# Side-chain swaps in a minibinder against an Oceanicaulis acetyltransferase

The surface covered by the binder on its target, a putative acetyltransferase from Oceanicaulis, had three main parts: a helical stretch bearing methionine, valine and lysine, a neighbouring face of β-strands, and a loop presenting lysine and leucine side by side. The 66-residue minibinder met this surface with its second, third and fourth helices and its C-terminal residue. All structures and effects described here were computed by prediction rather than measured, and real binding may differ.

Target sequence: MPETTLTRLEPDQFDAVNAMILRSKAFWGYDADMMAKMETVLRLDPAAAAEGRAIAAWQAGAPMGLAQISAPYEAEGGFAVMLDLLFIAPEAIGSGLGKQLYDWALDQARMADAVSLHILSDPNARGFYTAMGASFVEDRPSKLIPDRVLPWLEHRLT

Starting binder sequence: MPIYKTEEFRRQIREAYRESVSALADYIYEQLKDDIDDLFDALPFARDELGMSSSDFNELVANLVW

In silico complex, binder last:
């Protein structure tokens, strides 16, 4: 098994990681026309990377995963952190990397004294997040895709 | 000039965002639902114009296109 290295992102890595994000999203069944439009909005945030709120996973120099979290924000009962992005390269699915990245996000949220991690999940990923310990809160509708809802999930840290 | 680059659009998104991310999503949708390419281009434009946090931008994108 190739060794996995988790590192903070540097600007010269953004293009490779953003390409991996798009490959991961396309793998789960979005059509090519929608994927072309998604490129403008589905990218890591350079400010999050600069502030240590993003982590990339590497195997043999290739990007295999990304997690990005928000800065803490006020929510009921204290501060919350949102899991902005969690993506695994298609060839790394089932490798345990998703859990590693999710656990990183939990650790970061705890170090920020957050009381919860919030997740607005792709429907295809709900099972993964609930297996990791997140709880369903409600469905949020998608405006452009009829009858599509996104599960809003919460992982309580207290 | 795309509608989302007009001064009226800039004014309106500031007012909507002051209320909520949901109100912002509603305004952008109602203005641009008939031009999907402009809708997708308006999202990073609005993020930059409004100085949105990553969590607010994630919620905006999810409300509209996810």
């Amino acid at each position: 098994m190739p060794e996995t290295t988790l590192t903070r992102l540097e600007p010269d890595q953004f293009d490779a990681v953003n390409a991996m994000i798009l490959r991961s999203k396309a793998f789960w069944g979005y059509d090519a026309d929608m994927m072309a439009k998604m490129e403008t909005v589905l990218r890591l945030d350079p400010a999050a990377a600069a502030e240590g709120r993003a982590i990339a996973a590497w195997q043999a120099g290739a990007p295999m995963g990304l997690a990005q979290i928000s800065a803490p924000y006020e929510a009921e009962g204290g501060f919350a952190v949102m899991l902005d992005l969690l993506f695994i390269a298609p060839e790394a699915i089932g490798s345990g990397l998703g859990k590693q990245l999710y656990d990183w996000a939990l650790d970061q949220a705890r170090m920020a004294d957050a009381v919860s991690l919030h997740i607005l999940s792709d429907p295809n990923a709900r099972g993964f997040y609930t297996a990791m310990g997140a709880s369903f809160v409600e469905d949020r509708p998608s405006k452009l895709i009829p009858d599509r809802v996104l599960p809003w999930l919460e992982h309580r840290l207290t | 000039m795309p509608i989302y680059k007009t001064e009226e659009f800039r004014r309106q998104i500031r007012e909507a965002y002051r209320e909520s991310v949901s109100a912002l999503a509603d305004y952008i949708y109602e203005q641009l639902k008939d031009d999907i390419d402009d809708l997708f281009d308006a999202l990073p434009f609005a993020r930059d114009e409004l100085g949105m946090s990553s969590s607010d931008f994630n919620e905006l994108v999810a409300n509209l296109v996810w």

Each variant carried one swap in the binder and was compared with the current lead, the best design up to that point.

## 1. Trp66→Tyr

Trp66→Tyr left predicted affinity about the same, and the starting design remained the current lead. The binder's C-terminal tryptophan had rested against target Met38, Leu42 and Leu150. Tyrosine traded Met38 for target Lys25 and kept the backbone hydrogen bonds to target Ser142 and Arg148, suggesting that a smaller aromatic ring could serve equally well.

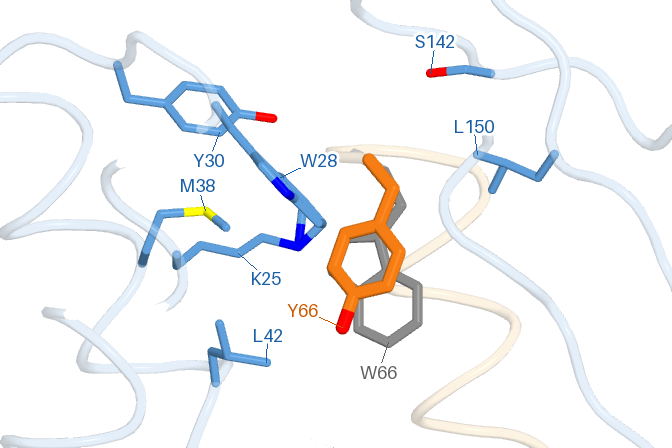
Trp66→Tyr, with the old side chain in gray, the new one in orange, and target residues including Lys25, Met38, Leu42 and Leu150 in blue. Throughout, dashed lines are the polar contacts of just the one model drawn; the text goes by what most predictions agree on, which may be fewer bonds.

## 2. Ser55→Leu

The Ser55→Leu variant was predicted to bind worse and was set aside. In the binder's fourth helix, serine had sat against target Tyr73 and Met82. The variant could not be placed reliably on the target, so its contacts were unknown. Leucine may have been too bulky for this site.

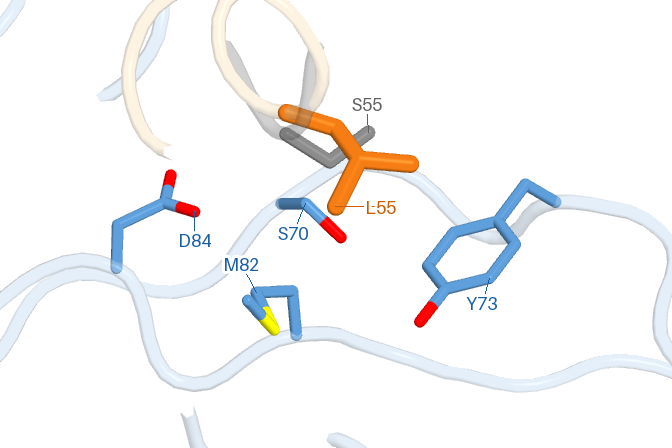
Ser55→Leu near target Ser70, Tyr73, Met82 and Asp84.

## 3. Leu39→Arg

Leu39→Arg lowered predicted affinity and was not kept. This third-helix leucine had made a hydrophobic contact with target Leu144. No dependable bound arrangement emerged with arginine, plausibly because a long, charged side chain was a poor partner for a nonpolar one.

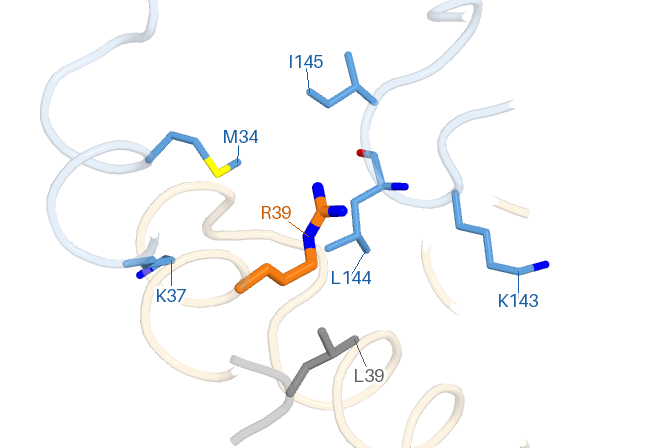
Leu39→Arg, laid onto the earlier design's pose, with target Met34, Lys37, Lys143, Leu144 and Ile145.

## 4. Phe40→Thr

With Phe40→Thr, the design was predicted to bind worse, and phenylalanine stayed. Its ring had extended from the third helix across target Met34, Lys37, Met38 and Val41, while its backbone hydrogen-bonded to target Thr40. The variant's placement was uncertain, but a small, polar threonine probably could not cover this largely hydrophobic patch.

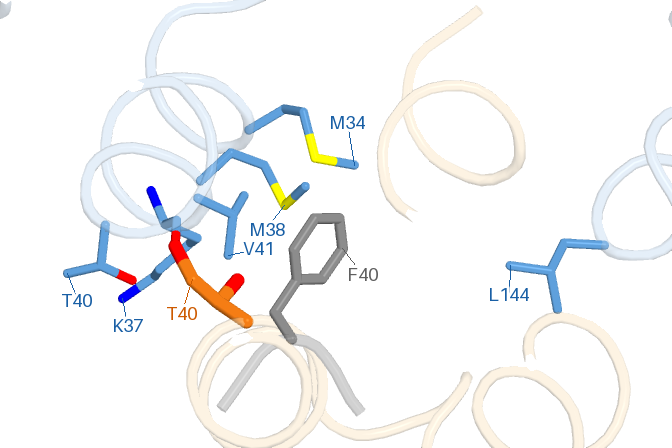
Phe40→Thr with target residues including Met34, Lys37, Met38 and Val41.

## 5. Trp66→Phe

Trp66→Phe raised predicted affinity, and this variant became the current lead. Phenylalanine retained target Met38 and Leu42 and added Lys25, although it lost the Leu150 contact and the backbone hydrogen bond to Ser142. Tyrosine had also reached Lys25 but had given up Met38, with no net gain. A compact ring without a hydroxyl may therefore have fitted best between the nonpolar residues and the aliphatic part of the lysine.

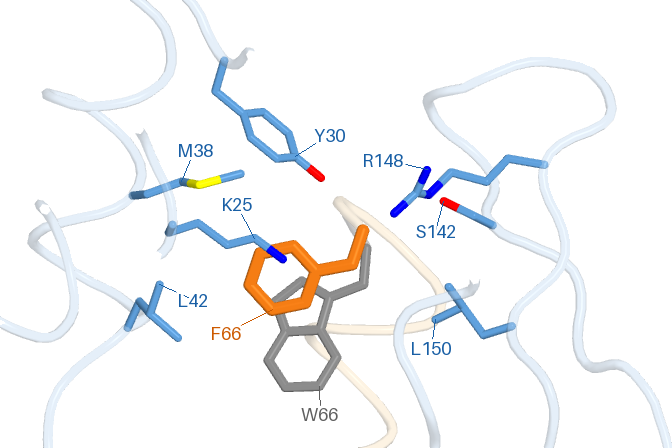
Trp66→Phe among target residues including Lys25, Met38, Leu42 and Arg148.

## 6. Glu59→Gln

The Glu59→Gln variant was predicted to bind better, and the swap was carried forward. In the current lead, this fourth-helix glutamate had formed a salt bridge with target Arg140. Glutamine instead lay against target Met82 and Trp152 on the strand face. A neutral amide is less costly to bury beside hydrophobic groups than a carboxylate, which may have outweighed the lost ion pair.

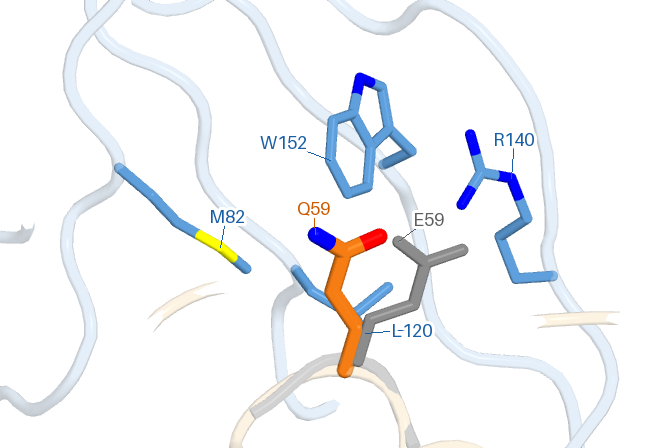
Glu59→Gln beside target Met82, Leu120, Arg140 and Trp152.

## 7. Tyr29→Ile

Predicted affinity was lower with Tyr29→Ile, so the current lead stood. The second-helix tyrosine had covered target Lys143 and Leu144, whereas isoleucine reached only Lys143. Binder Ala25 and Asn63 gained contact with that lysine, but binder Leu64 lost it, together with its backbone hydrogen bond to target Leu144. Binder Val65 also parted from Leu144. The aromatic ring appeared to help hold the target loop against the end of the fourth helix.

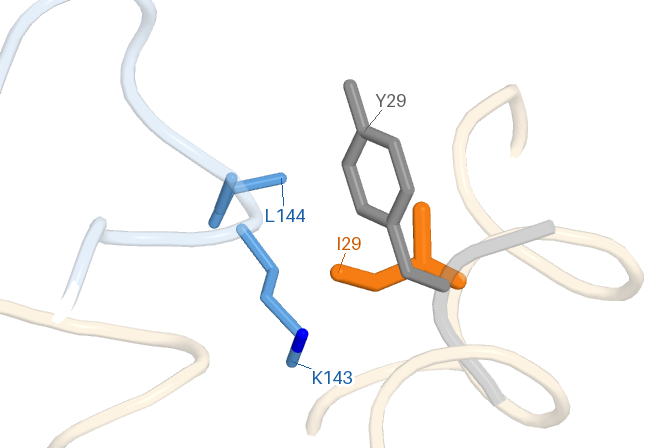
Tyr29→Ile next to target Lys143 and Leu144.

## 8. Val65→Met

Val65→Met gave a design that was predicted to bind worse, and it was dropped. Valine, at the end of the fourth helix, had touched target Leu144, and methionine extended further to target Met38 and Val41. Binder Phe66 gained target Tyr30 and Leu150, but binder Phe40 lost Met38. The longer side chain may have intruded on a patch that Phe40 already filled well.

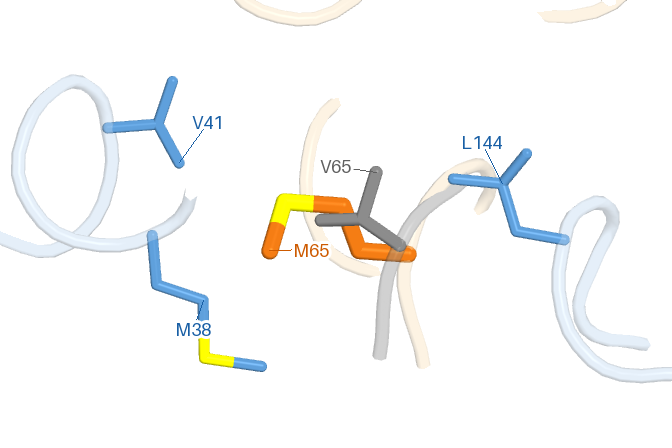
Val65→Met with target Met38, Val41 and Leu144.

## 9. Phe57→Ile

Phe57→Ile reduced predicted affinity and was not adopted. The fourth-helix phenylalanine had only grazed target Val41, and isoleucine made no persistent target contact. Elsewhere, binder Ser54 met target Asp45 and binder Phe66 met target Leu150. These contacts did not readily explain the decline, though the ring may have supported the binder's own fold.

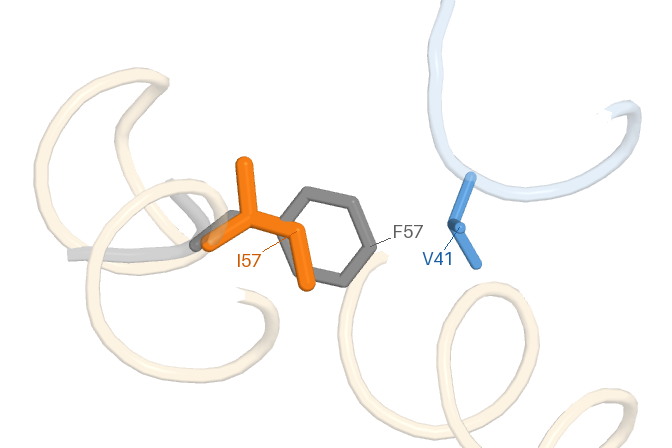
Phe57→Ile near target Val41.

## 10. Leu43→Phe

The Leu43→Phe variant was predicted to bind far worse, and leucine was retained. This third-helix residue had rested on target Val41. With phenylalanine, the complex could not be modelled with confidence. Since both side chains are hydrophobic, the size or rigid shape of the ring was the likelier problem.

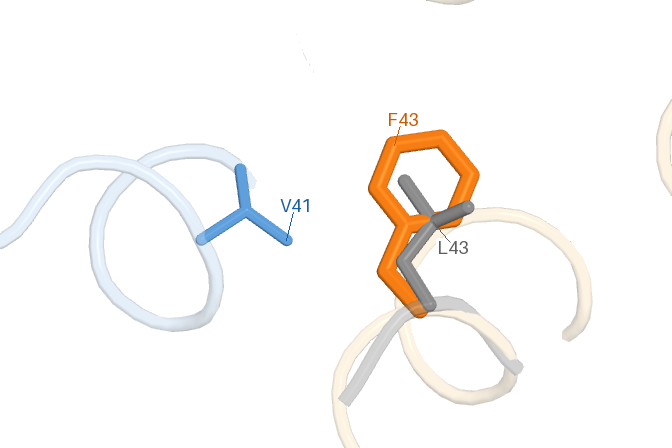
Leu43→Phe opposite target Val41.

## 11. Asn63→Leu

Predicted affinity was far higher with Asn63→Leu, which became the current lead. The fourth-helix asparagine had engaged the target through a main-chain hydrogen bond with Lys143. Leucine preserved that bond and added hydrophobic contact with target Leu120, probably a better match for this nonpolar spot than an amide.

Other contacts along the helix shifted too. Binder Ser54 moved its hydrogen bond from target Asp84 to Asp45, binder Ser55 bonded to Asp84 and left target Met82, and binder Gln59 lost target Trp152. This rearrangement may also have contributed.

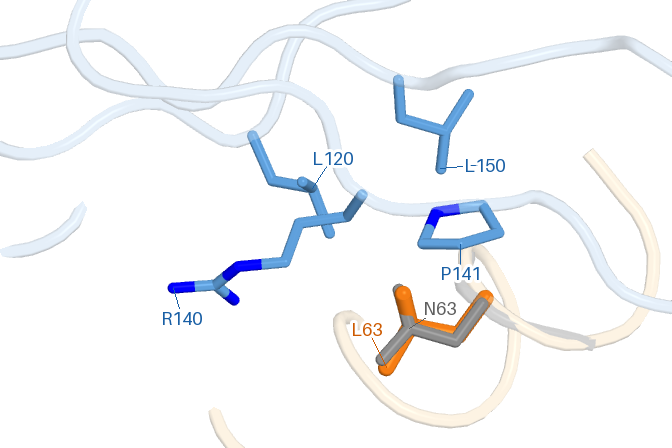
Asn63→Leu with target Leu120, Arg140, Pro141 and Leu150.

## 12. Asn58→Ala

Asn58→Ala lowered predicted affinity, leaving the current lead unchanged. The fourth-helix asparagine had only brushed target Gln68, Asp84 and Leu85, while alanine sat against Asp84. Binder Ser54 returned from target Asp45 to Asp84, and binder Ser55 lost its hydrogen bond. Renewed contacts with target Met82 and Trp152 did not compensate. Asparagine may have helped position the helix for the serines' hydrogen bonds.

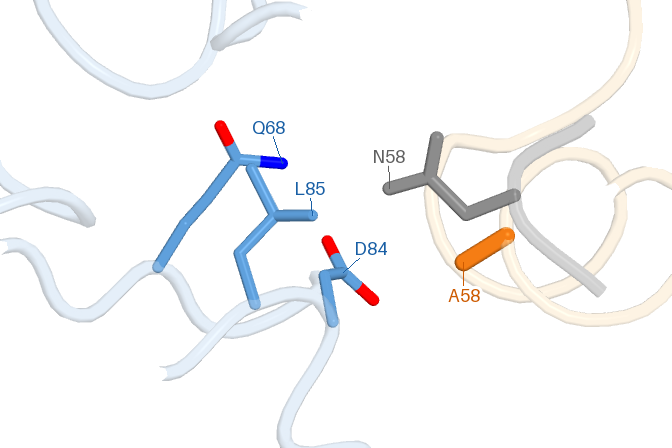
Asn58→Ala beside target Gln68, Asp84 and Leu85.

## 13. Leu64→Val

With Leu64→Val, the design was predicted to bind better and took over as the current lead. Valine, near the end of the fourth helix, gave up leucine's contact with target Lys143 but kept the main-chain hydrogen bond with target Leu144. Binder Asp26 now lay against Lys143, its salt-bridge partner, and binder Gln59 regained target Trp152. The shorter side chain may have left room for the lysine to settle against the aspartate.

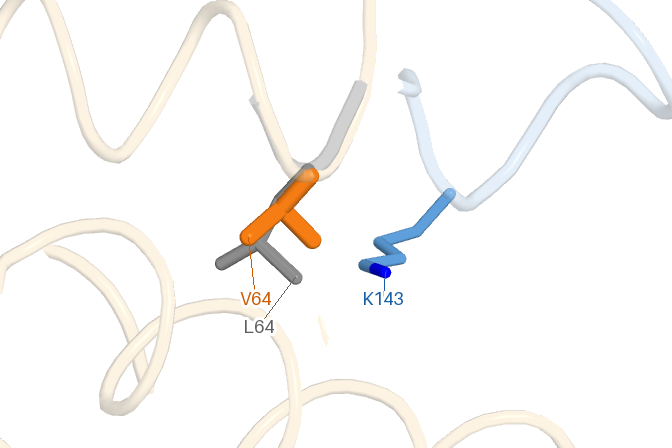
Leu64→Val next to target Lys143.

## 14. Tyr29→Phe

Tyr29→Phe made no appreciable difference to predicted affinity, so tyrosine stayed. Phenylalanine covered target Lys143 and Leu144 just as tyrosine had. Taken with the isoleucine variant, this suggested that the aromatic ring mattered at this position and the hydroxyl added little.

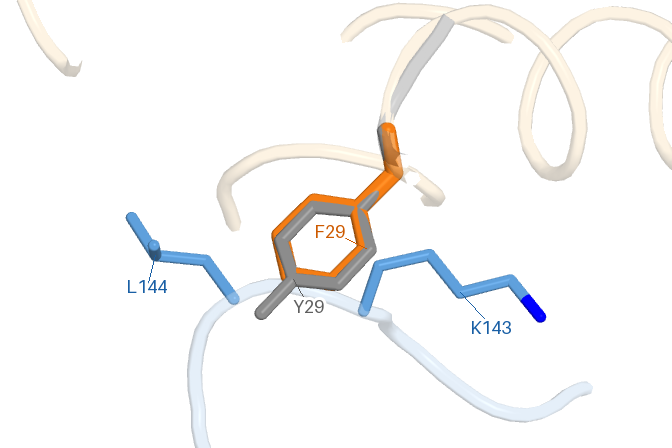
Tyr29→Phe alongside target Lys143 and Leu144.

## 15. Asn58→Ala

Asn58→Ala, now made in the design carrying Val64, was again predicted to bind worse and was discarded. Alanine once more replaced light contacts to target Gln68, Asp84 and Leu85 with closer contact to Asp84. Binder Ser54 switched from target Asp45 to Asp84, and binder Ser55 exchanged its hydrogen bond for contact with target Met82. The repeated pattern supported an indirect positioning role for the asparagine.

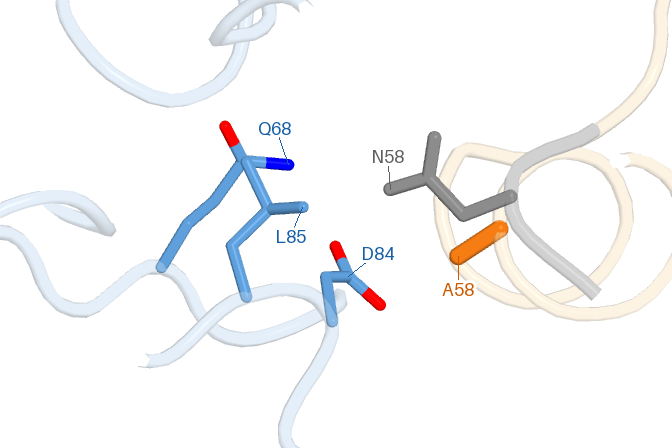
Asn58→Ala with target Gln68, Asp84 and Leu85.

## 16. Ser55→Gly

Predicted affinity fell with Ser55→Gly, and the current lead was retained. Serine had hydrogen-bonded to target Asp84, and glycine did so through its backbone. However, binder Ser54 shifted its bond from target Asp45 to Asp84, and binder Phe57 lost contact with target Val41. Glycine's flexibility may have loosened the helix. Since leucine had also fared worse, the site seemed to suit a small polar side chain.

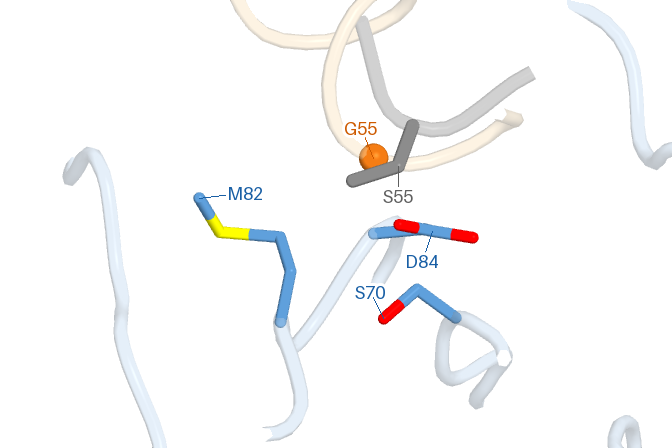
Ser55→Gly near target Ser70, Met82 and Asp84.

## The resulting design

The best design combined Glu59→Gln/Asn63→Leu/Leu64→Val/Trp66→Phe, all in the fourth helix or just beyond it. It was predicted to bind far better than the starting design, and its interface was modelled with confidence. Asn63→Leu gave the largest single step.

Final binder sequence: MPIYKTEEFRRQIREAYRESVSALADYIYEQLKDDIDDLFDALPFARDELGMSSSDFNQLVALVVF

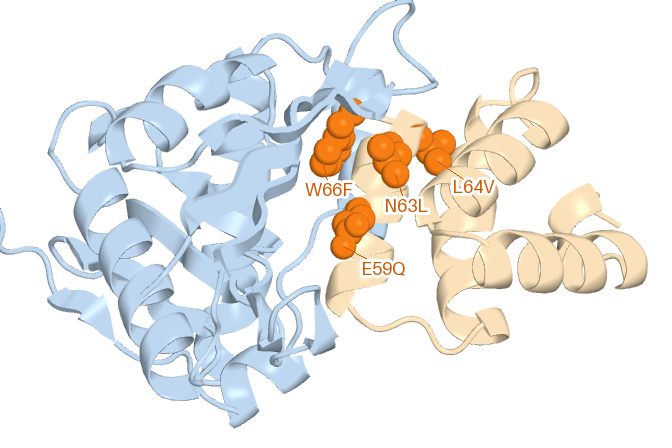
The whole final complex, with the target in pale blue, the binder in pale orange and the side chains that differ from the start as orange spheres.

## What the target wants from a binder

On the target's helical patch around Met38 and Val41, the predictions favored closely fitted hydrophobic side chains: phenylalanine at binder positions 40 and 66 and leucine at 43. Phenylalanine was also preferred to isoleucine at 57. Added bulk at 43 or 65 and a small polar residue at 40 were disfavored.

At the target's Lys143–Leu144 loop, they favored an aromatic ring at binder position 29, valine at 64 and 65, and leucine over arginine at 39. Main-chain hydrogen bonds from positions 63 and 64 held this loop. Binder Asp26 and Asp37 formed salt bridges with target Lys143 and Lys37, respectively, although neither aspartate was varied.

On the strand face, the predictions favored leucine at binder position 63 against target Leu120, and neutral glutamine at 59 beside target Met82 and Trp152. Near target Asp45 and Asp84, the preferred arrangement was polar, with binder Ser54 and Ser55 forming hydrogen bonds and Asn58 close by. Leucine or glycine at 55 and alanine at 58 were the swaps to avoid there, as each lowered predicted affinity.